Mutating a minibinder against XapR

The target is XapR, a bacterial DNA-binding transcriptional activator, possibly just one domain of it: MERVHRIDLKLLRYFLAVAEELHFGRAAARLNMSQPPLSIHVKELENQLGTPLFVRHSRSVALTHAGKILMEESRRLLFSANQAFAARGTDRTR

The starting design is a 66-residue minibinder: SAELQKRLRLIYGRALAEDDEVSEKSIAFVRRQLAALDPDDREARAELRRFLRIVEAKVEARRRAQ

The predicted pose of the binder on its target:
């Protein structure tokens, strides 16, 4: 319900970790978390979008076209957000 | 932040507009993003509305090919 109207930066960071590693296990290790919750969050994002972001085979993971576009745009956005540290205030930790 | 949310909505809309594998869920998603934009932000709304029309057309085209 509420996840339909708000897209968290955390979901985007999870997506990017998988997009960069092309491997859910390695991405989970990088994020210091277990694989099942990572996989669930990425699937949730795909379900919200109504399109897959990854092609998952038994031995490999690849980006879909939508996944490639999202990766490029997300990197740009997250880089811009990090550069704006001084304007962020003291709301919360990442 | 409101600016960050706006940029995220446009990024997702663009990704779907360029995707050939969009679905009825994709239409619903973009419509929700458009509804969540500041009604006075005419440029962002126009851009997301353009993405919505593209996604709708792709889904309709797939329906007709079936």
């Amino acid at each position: 319900m509420e996840r339909v109207h708000r897209i968290d930066l955390k979901l985007l960071r999870y997506f990017l970790a998988v997009a960069e590693e092309l491997h859910f296990g390695r991405a989970a290790a990088r994020l210091n978390m277990s694989q099942p919750p990572l996989s669930i969050h990425v699937k949730e994002l795909e379900n919200q979008l109504g399109t897959p972001l990854f092609v998952r085979h038994s031995r490999s993971v690849a980006l879909t076209h939508a996944g490639k576009i999202l990766m490029e745009e997300s990197r740009r956005l997250l880089f811009s957000a990090n550069q704006a540290f001084a304007a962020r205030g003291t709301d919360r930790t990442r | 932040s409101a600016e960050l949310q706006k940029r995220l909505r446009l990024i997702y809309g663009r990704a779907l507009a360029e995707d050939d594998e969009v679905s009825e869920k994709s239409i619903a998603f973009v419509r929700r993003q458009l509804a969540a934009l500041d009604p006075d932000d005419r440029e962002a709304r126009a851009e997301l509305r353009r993405f919505l029309r593209i996604v709708e057309a792709k889904v309709e085209a797939r329906r007709r090919a079936q």

All structures and effects on binding here come from computation, not measurement, and they may be mistaken.

The site on XapR combines a hydrophobic surface, including I7, L9, L12, L45, L49, I69, L70 and L77, with polar features such as N47, H65, E73 and the loop at G50 and T51. The binder's first helix lays L4, L8, I11, Y12, A15 and L16 along the hydrophobic surface. The following binder loop forms hydrogen bonds to the target's loop through D19 and S23, and the second helix contributes K25, S26, F29 and R32. Every mutation is in the binder, and each mutant is made from the best design so far and compared with it.

1. Consider I11→R + F29→T, which is predicted to worsen binding. In the starting design, binder I11 lies against target E73 and L77, while binder F29 covers target I7, Q48 and L49. The mutant cannot be placed reliably on the target. Arginine brings a charge beside a leucine and threonine offers much less surface than phenylalanine, so either could be responsible. The starting design is kept.

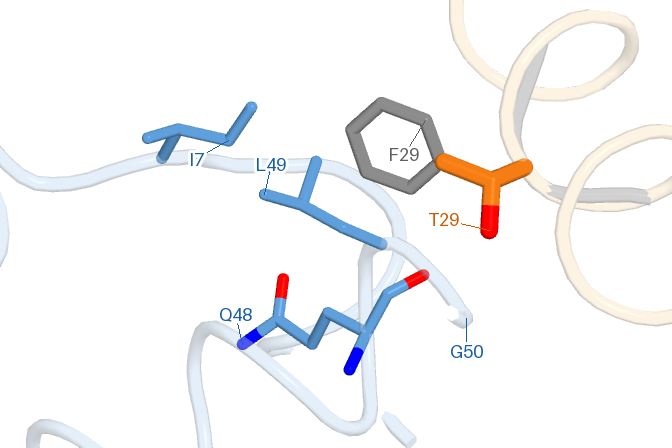
F29→T, overlaid on the earlier design's pose near target I7, Q48 and L49, with the old side chain gray, the new one orange and target residues blue. The close-ups each come from a single predicted structure, whose polar contacts are dashed; the discussion ignores those that don't recur across predictions.

2. In silico, the affinity of L4→D + I11→F declines relative to the best design so far. Binder L4 normally rests on target L9 and L77, where a charged aspartate would be poorly accommodated. Phenylalanine keeps binder position 11 hydrophobic but changes its size and shape. No dependable bound structure emerges, the two effects cannot be separated, and both mutations are dropped.

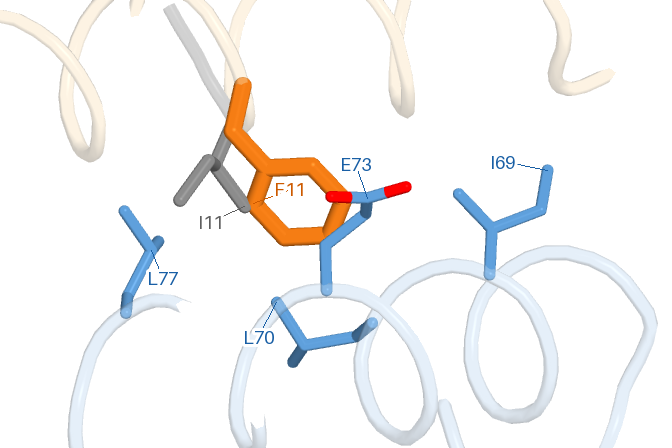
I11→F with target I69, L70, E73 and L77.

3. If L16→H is introduced into the binder, binding is expected to weaken greatly. The leucine, on the first helix, sits against target L49 and T51; with histidine, the binding arrangement becomes uncertain. This lone mutation suggests that the spot needs a nonpolar side chain, for which a polar ring is a poor substitute. L16 stays.

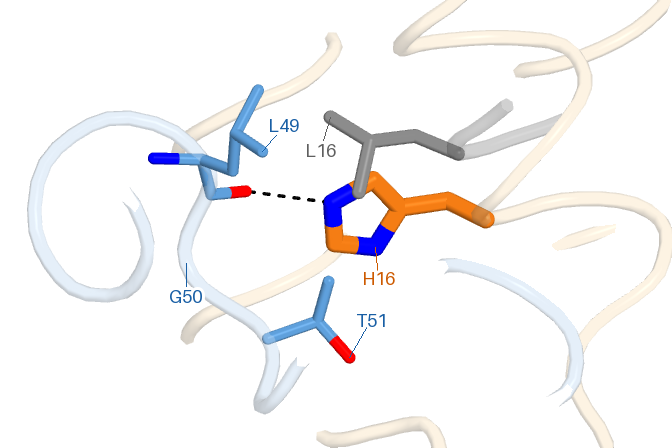
L16→H beside target L49, G50 and T51.

4. S26→Y, applied to this binder, yields a much looser predicted complex. The serine, on the second helix, forms hydrogen bonds to the backbone of target L49 and G50. Tyrosine also has a hydroxyl, but carries it at the far end of a large ring that probably cannot fit so close to the target's main chain. The mutant has no well-defined placement, and S26 is retained.

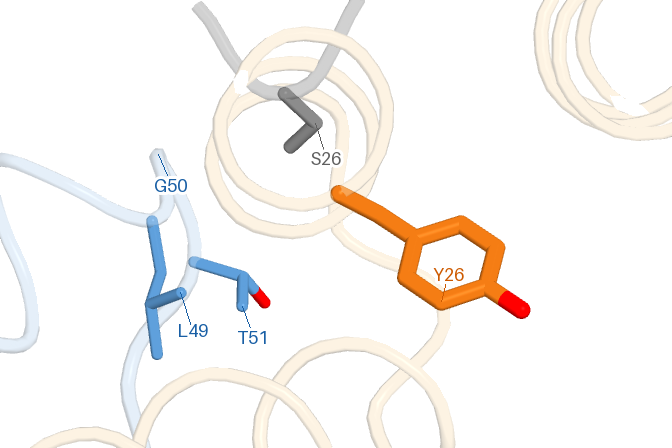
S26→Y, overlaid on the earlier pose, with target L49, G50 and T51.

5. For I11→F + K25→G, the computed strength of binding shrinks sharply. Binder K25 forms a hydrogen bond to target N47 and leans on target G50. Glycine has no side chain to do either and tends to loosen a helix. Binder I11, next to target E73 and L77, changes as well, so the loss of a credible complex cannot be assigned to one position. Neither mutation is kept.

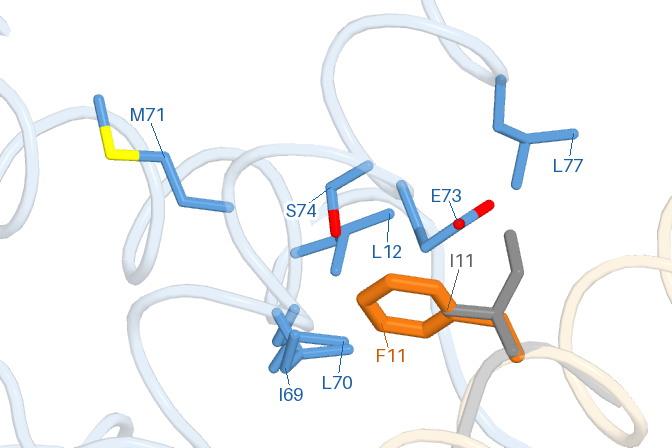
I11→F, overlaid on the earlier pose, near target L70, E73, S74 and L77.

6. With E21→D + F29→H on the binder, predicted affinity decreases. E21, in the binder's loop, only grazes target G50 and T51, and aspartate preserves its charge. The histidine is the likelier cause, since it puts a smaller, polar ring where phenylalanine meets target I7, Q48 and L49. That remains an inference, because the pair gives no trustworthy structure to inspect. The pair is discarded.

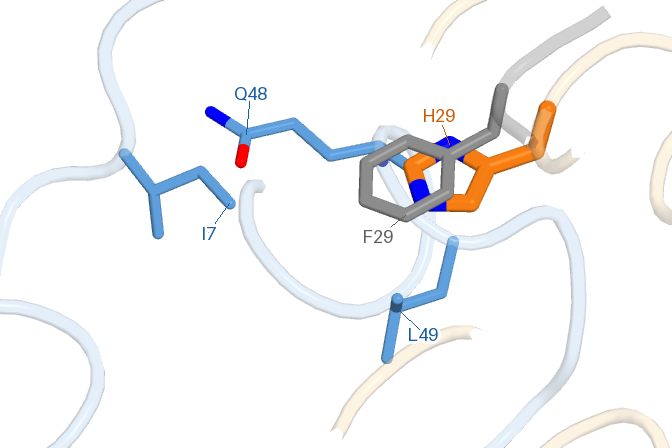
F29→H with target I7, Q48 and L49.

7. Consider I11→F + F29→M, which worsens modelled binding considerably. Both replacements are hydrophobic, yet the mutant finds no convincing position on XapR. Shape may therefore matter as well as greasiness, either at binder position 11 beside target L77 or at position 29 over target L49. I11→F has appeared only alongside other mutations, so its own effect is unknown. The starting design still leads.

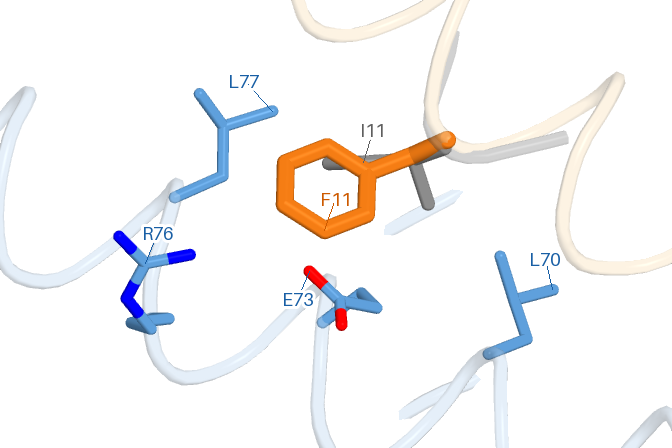
I11→F, overlaid on the earlier pose, with target L70, E73, R76 and L77.

8. In silico, the affinity of the L8→A mutant improves greatly over the best design so far. The leucine, on the first helix, presses against target L12 and L77, whereas alanine only brushes these and target L9. Binder I11 now reaches target L12, while binder S26 loses its bond to target G50 and binder R32 comes away from target H5. Leucine may have crowded the interface, with alanine letting the helix settle more comfortably. L8→A is carried forward.

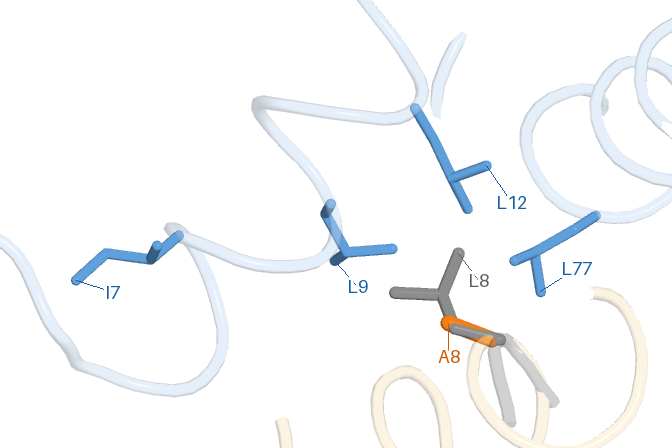
L8→A among target I7, L9, L12 and L77.

9. If E21→A + F29→L is introduced, binding is predicted to weaken markedly. In the current design, binder E21 forms a hydrogen bond to target T51 through its backbone, and binder F29 lies on target Q48 and L49. Alanine could in principle keep a backbone bond, so suspicion falls more on the loss of the aromatic ring. The mutant's placement is too uncertain to confirm this, and both mutations are set aside.

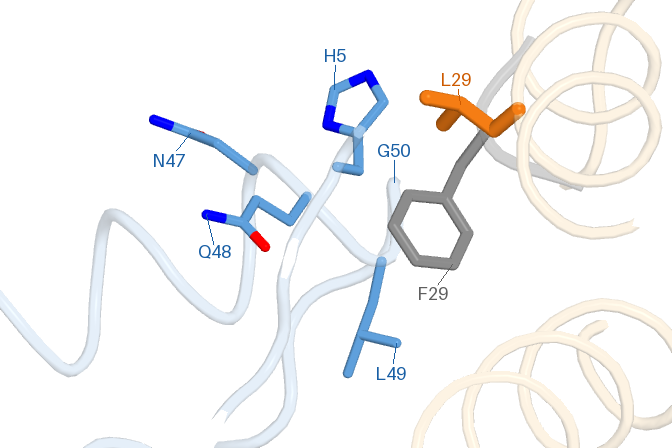
F29→L near target Q48, L49 and G50.

10. R32→F, applied to this binder, yields a far looser binder in the calculation. The arginine, on the second helix, makes only glancing contact with target Q48, while phenylalanine settles against target H5. The contacts do not explain the decline, which shows that a new contact need not mean a better design. R32 remains.

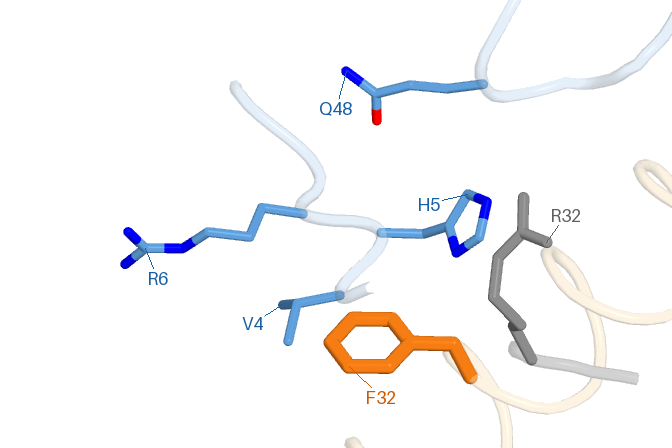
R32→F with target V4, H5, R6 and Q48.

11. For F29→Q, the predicted strength of binding falls steeply. Here binder position 29 changes alone: a polar amide replaces the ring that covers target Q48 and L49, and the complex is no longer well defined. Together with the earlier threonine, histidine, methionine and leucine mutants, this suggests that the patch prefers a broad, nonpolar ring. F29 is kept.

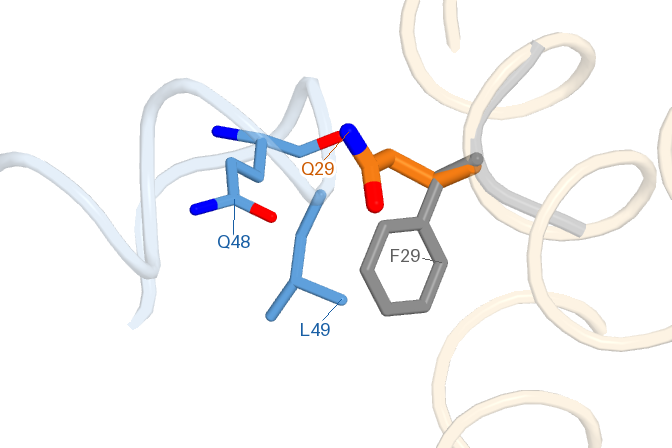
F29→Q, overlaid on the earlier pose, beside target Q48 and L49.

12. With S23→F + S26→I on the binder, expected affinity drops a long way. Binder S23 forms a hydrogen bond to the backbone of target G50, and binder S26 to that of target L49. Both replacements add bulk and remove a hydroxyl, which would leave those backbone groups without their partners. No reliable complex is obtained, and both serines are retained.

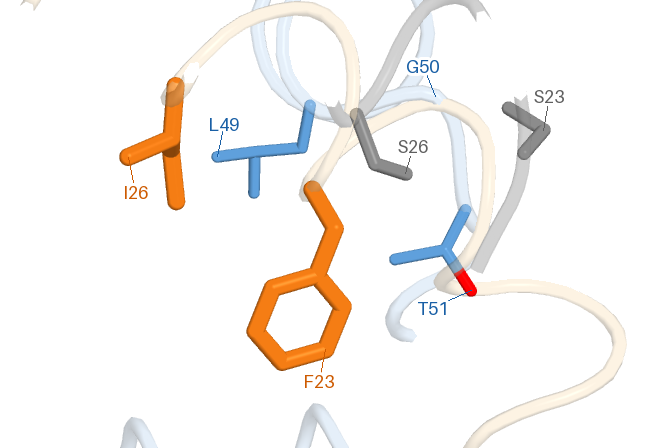
S23→F and S26→I, overlaid on the earlier pose, with target L49, G50 and T51.

13. Consider E21→M + S23→T, which is predicted to improve binding. Threonine keeps a hydroxyl at binder position 23, and with it the bond to the backbone of target G50. Methionine only skims target G50 and T51, losing the backbone bond that E21 made to T51. Binder I11 also leaves target L12, and binder E18 loses a backbone bond to target H65. These contacts do not account for the gain, and neither mutation can be credited alone. Both are carried forward.

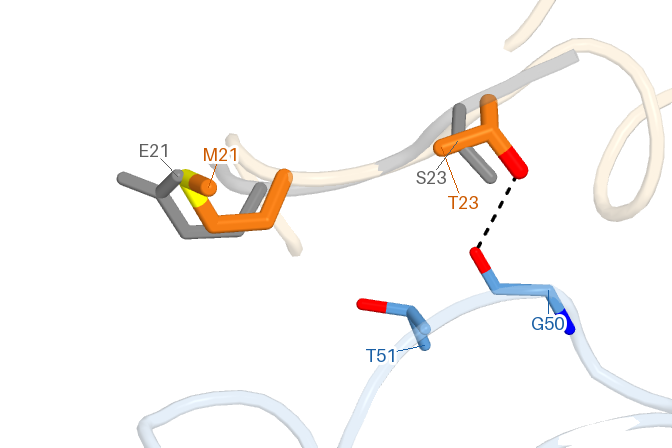
E21→M and S23→T next to target G50 and T51.

14. In silico, the affinity of the R7→A mutant declines relative to the best design so far. Alanine on the first helix still touches target L77, as arginine did, and binder I11 and E18 even regain their contacts with target L12 and H65. The contacts thus offer no clear explanation, though arginine's long, charged side chain may contribute something a methyl group cannot. R7 stays.

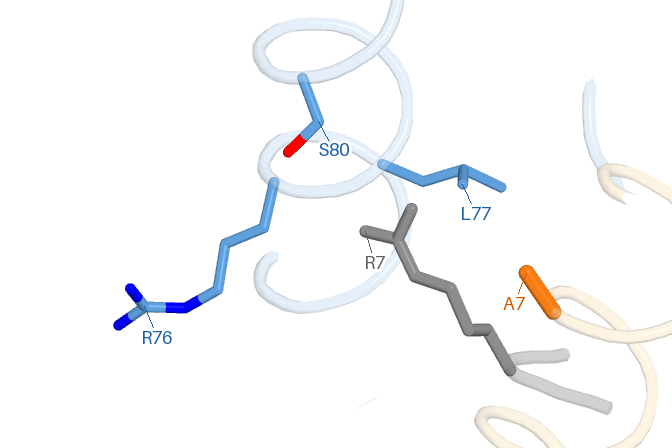
R7→A with target R76, L77 and S80.

15. If A15→G is introduced, modelled binding weakens substantially. The alanine's methyl group nestles against target I69 and L70, while glycine is left in only faint contact with target A66 and I69. Losing this small hydrophobic plug probably leaves a gap, and glycine may also destabilize the binder's first helix. A15 is retained.

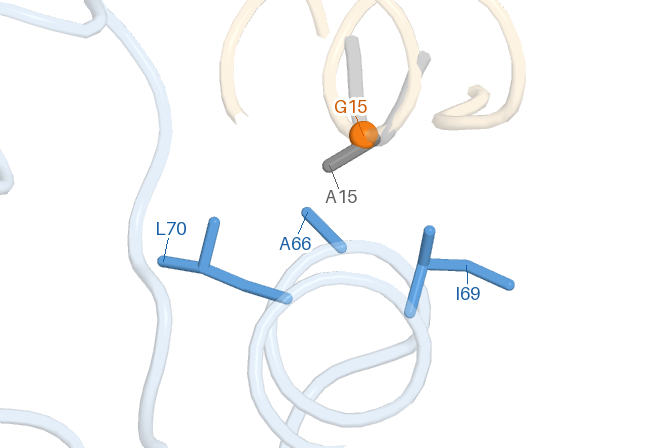
A15→G facing target A66, I69 and L70.

16. A8→I + F29→T, applied to this binder, yields much weaker predicted binding. Binder A8 by now fits against target I7, and isoleucine restores the kind of bulk whose removal helped earlier. Threonine meanwhile takes the ring away from target Q48 and L49. Either change could explain why the mutant lacks a dependable bound structure, and neither is adopted.

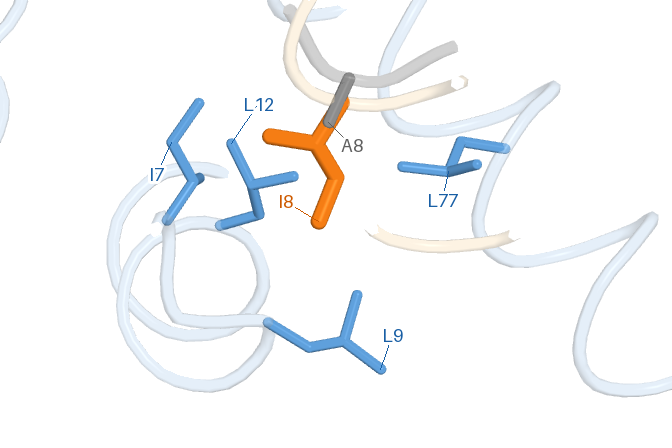
A8→I among target I7, L9, L12 and L77.

17. For M21→I + S26→G, the computed strength of binding shrinks greatly. Binder position 21 has little contact with target T51 before or after. Binder S26, however, is once more bonded to the backbone of both target L49 and G50, and glycine makes neither bond. The missing hydroxyl is the likelier cause, which fits the tyrosine and isoleucine mutants: none of these replacements can put a hydroxyl where serine does. The pair is rejected.

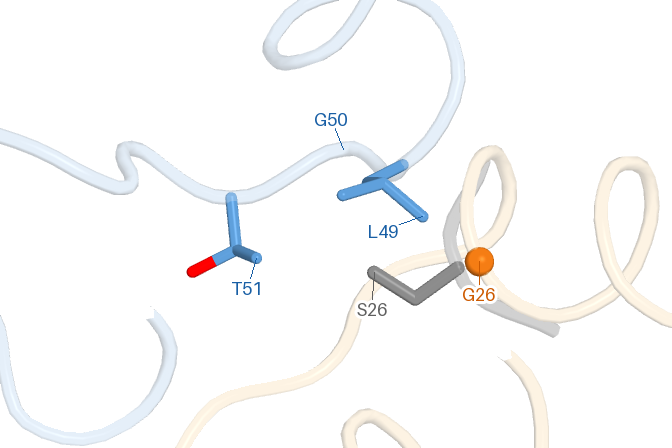
S26→G with target L49, G50 and T51.

18. With R14→M + L16→E on the binder, predicted affinity decreases sharply. Methionine cannot form the salt bridge between binder R14 and target E73, and glutamate puts a charge where binder L16 meets target L49 and T51. The mutant's position on XapR is uncertain. The result agrees with the earlier sign that position 16 dislikes polar residues, but leaves the value of the salt bridge unresolved. Both mutations are dropped.

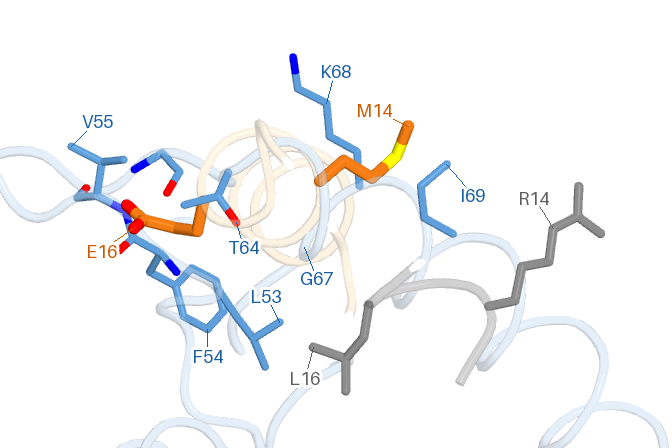
R14→M and L16→E, overlaid on the earlier pose, with target residues including L53, F54, T64 and I69.

19. Consider D19→S + R42→P, which improves predicted binding. Serine in the binder's loop preserves the aspartate's hydrogen bond to target T51 but gives up its snug contact with T51 and A66. Position 42, on the binder's third helix, has no lasting contact with the target as either residue. Binder R14 gains contact with target I69, and binder M21 forms a backbone bond to target T51. A smaller, neutral residue may let the loop seat better, though an indirect effect of the proline is also possible. Both are carried forward.

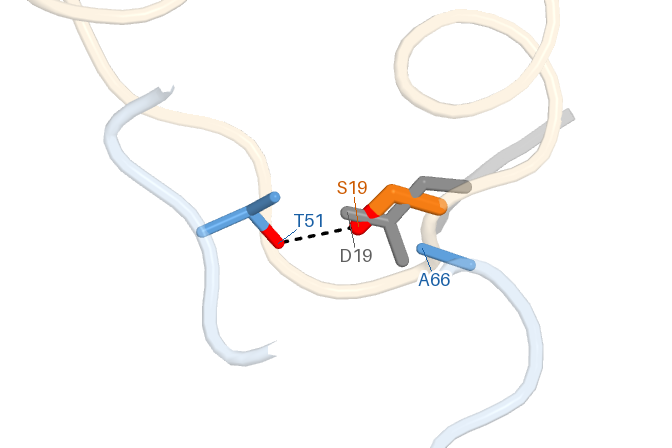
D19→S beside target T51 and A66.

The best design overall carries L8→A + D19→S + E21→M + S23→T + R42→P. It has a confidently modelled interface and is predicted to bind far better than the starting design. Its sequence is: SAELQKRARLIYGRALAESDMVTEKSIAFVRRQLAALDPDDPEARAELRRFLRIVEAKVEARRRAQ

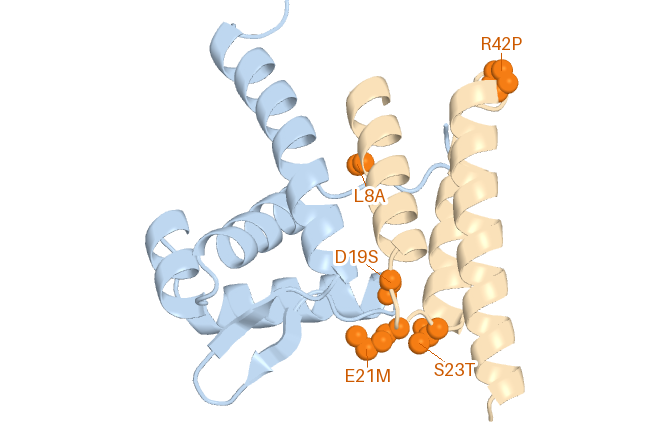
The whole final complex, with the target pale blue, the binder pale orange and the side chains that differ from the start shown as orange spheres.

Against XapR, the predictions favor a helix whose side chains match the hydrophobic surface in size. Binder L4 and I11 flank target L77, L16 covers target L49 and T51, and Y12, never mutated here, spans target I7, L12, L45, L49 and L70. Alanine is preferred to leucine at binder position 8 and to glycine at position 15, so these spots appear to want a side chain that is small but present. On the second helix, binder F29 over target L49 is favored above every replacement tried.

Along target L49, G50 and T51, the predictions favor compact hydroxyl-bearing residues: serine at binder positions 19 and 26, and threonine or serine at 23. Binder M21 adds a backbone bond to target T51. Polar residues complete the rim, with binder R7 bonded to target S80, R14 to target E73, E18 to target H65 and K25 to target N47, although only R7 among these was mutated alone.

The predictions argue against polar or charged residues at binder position 16, large residues at 8, loss of the phenylalanine at 29, and either bulk or glycine at 26. They also favor keeping the arginines at binder positions 7 and 32, even though their replacements retain or gain contact with the target.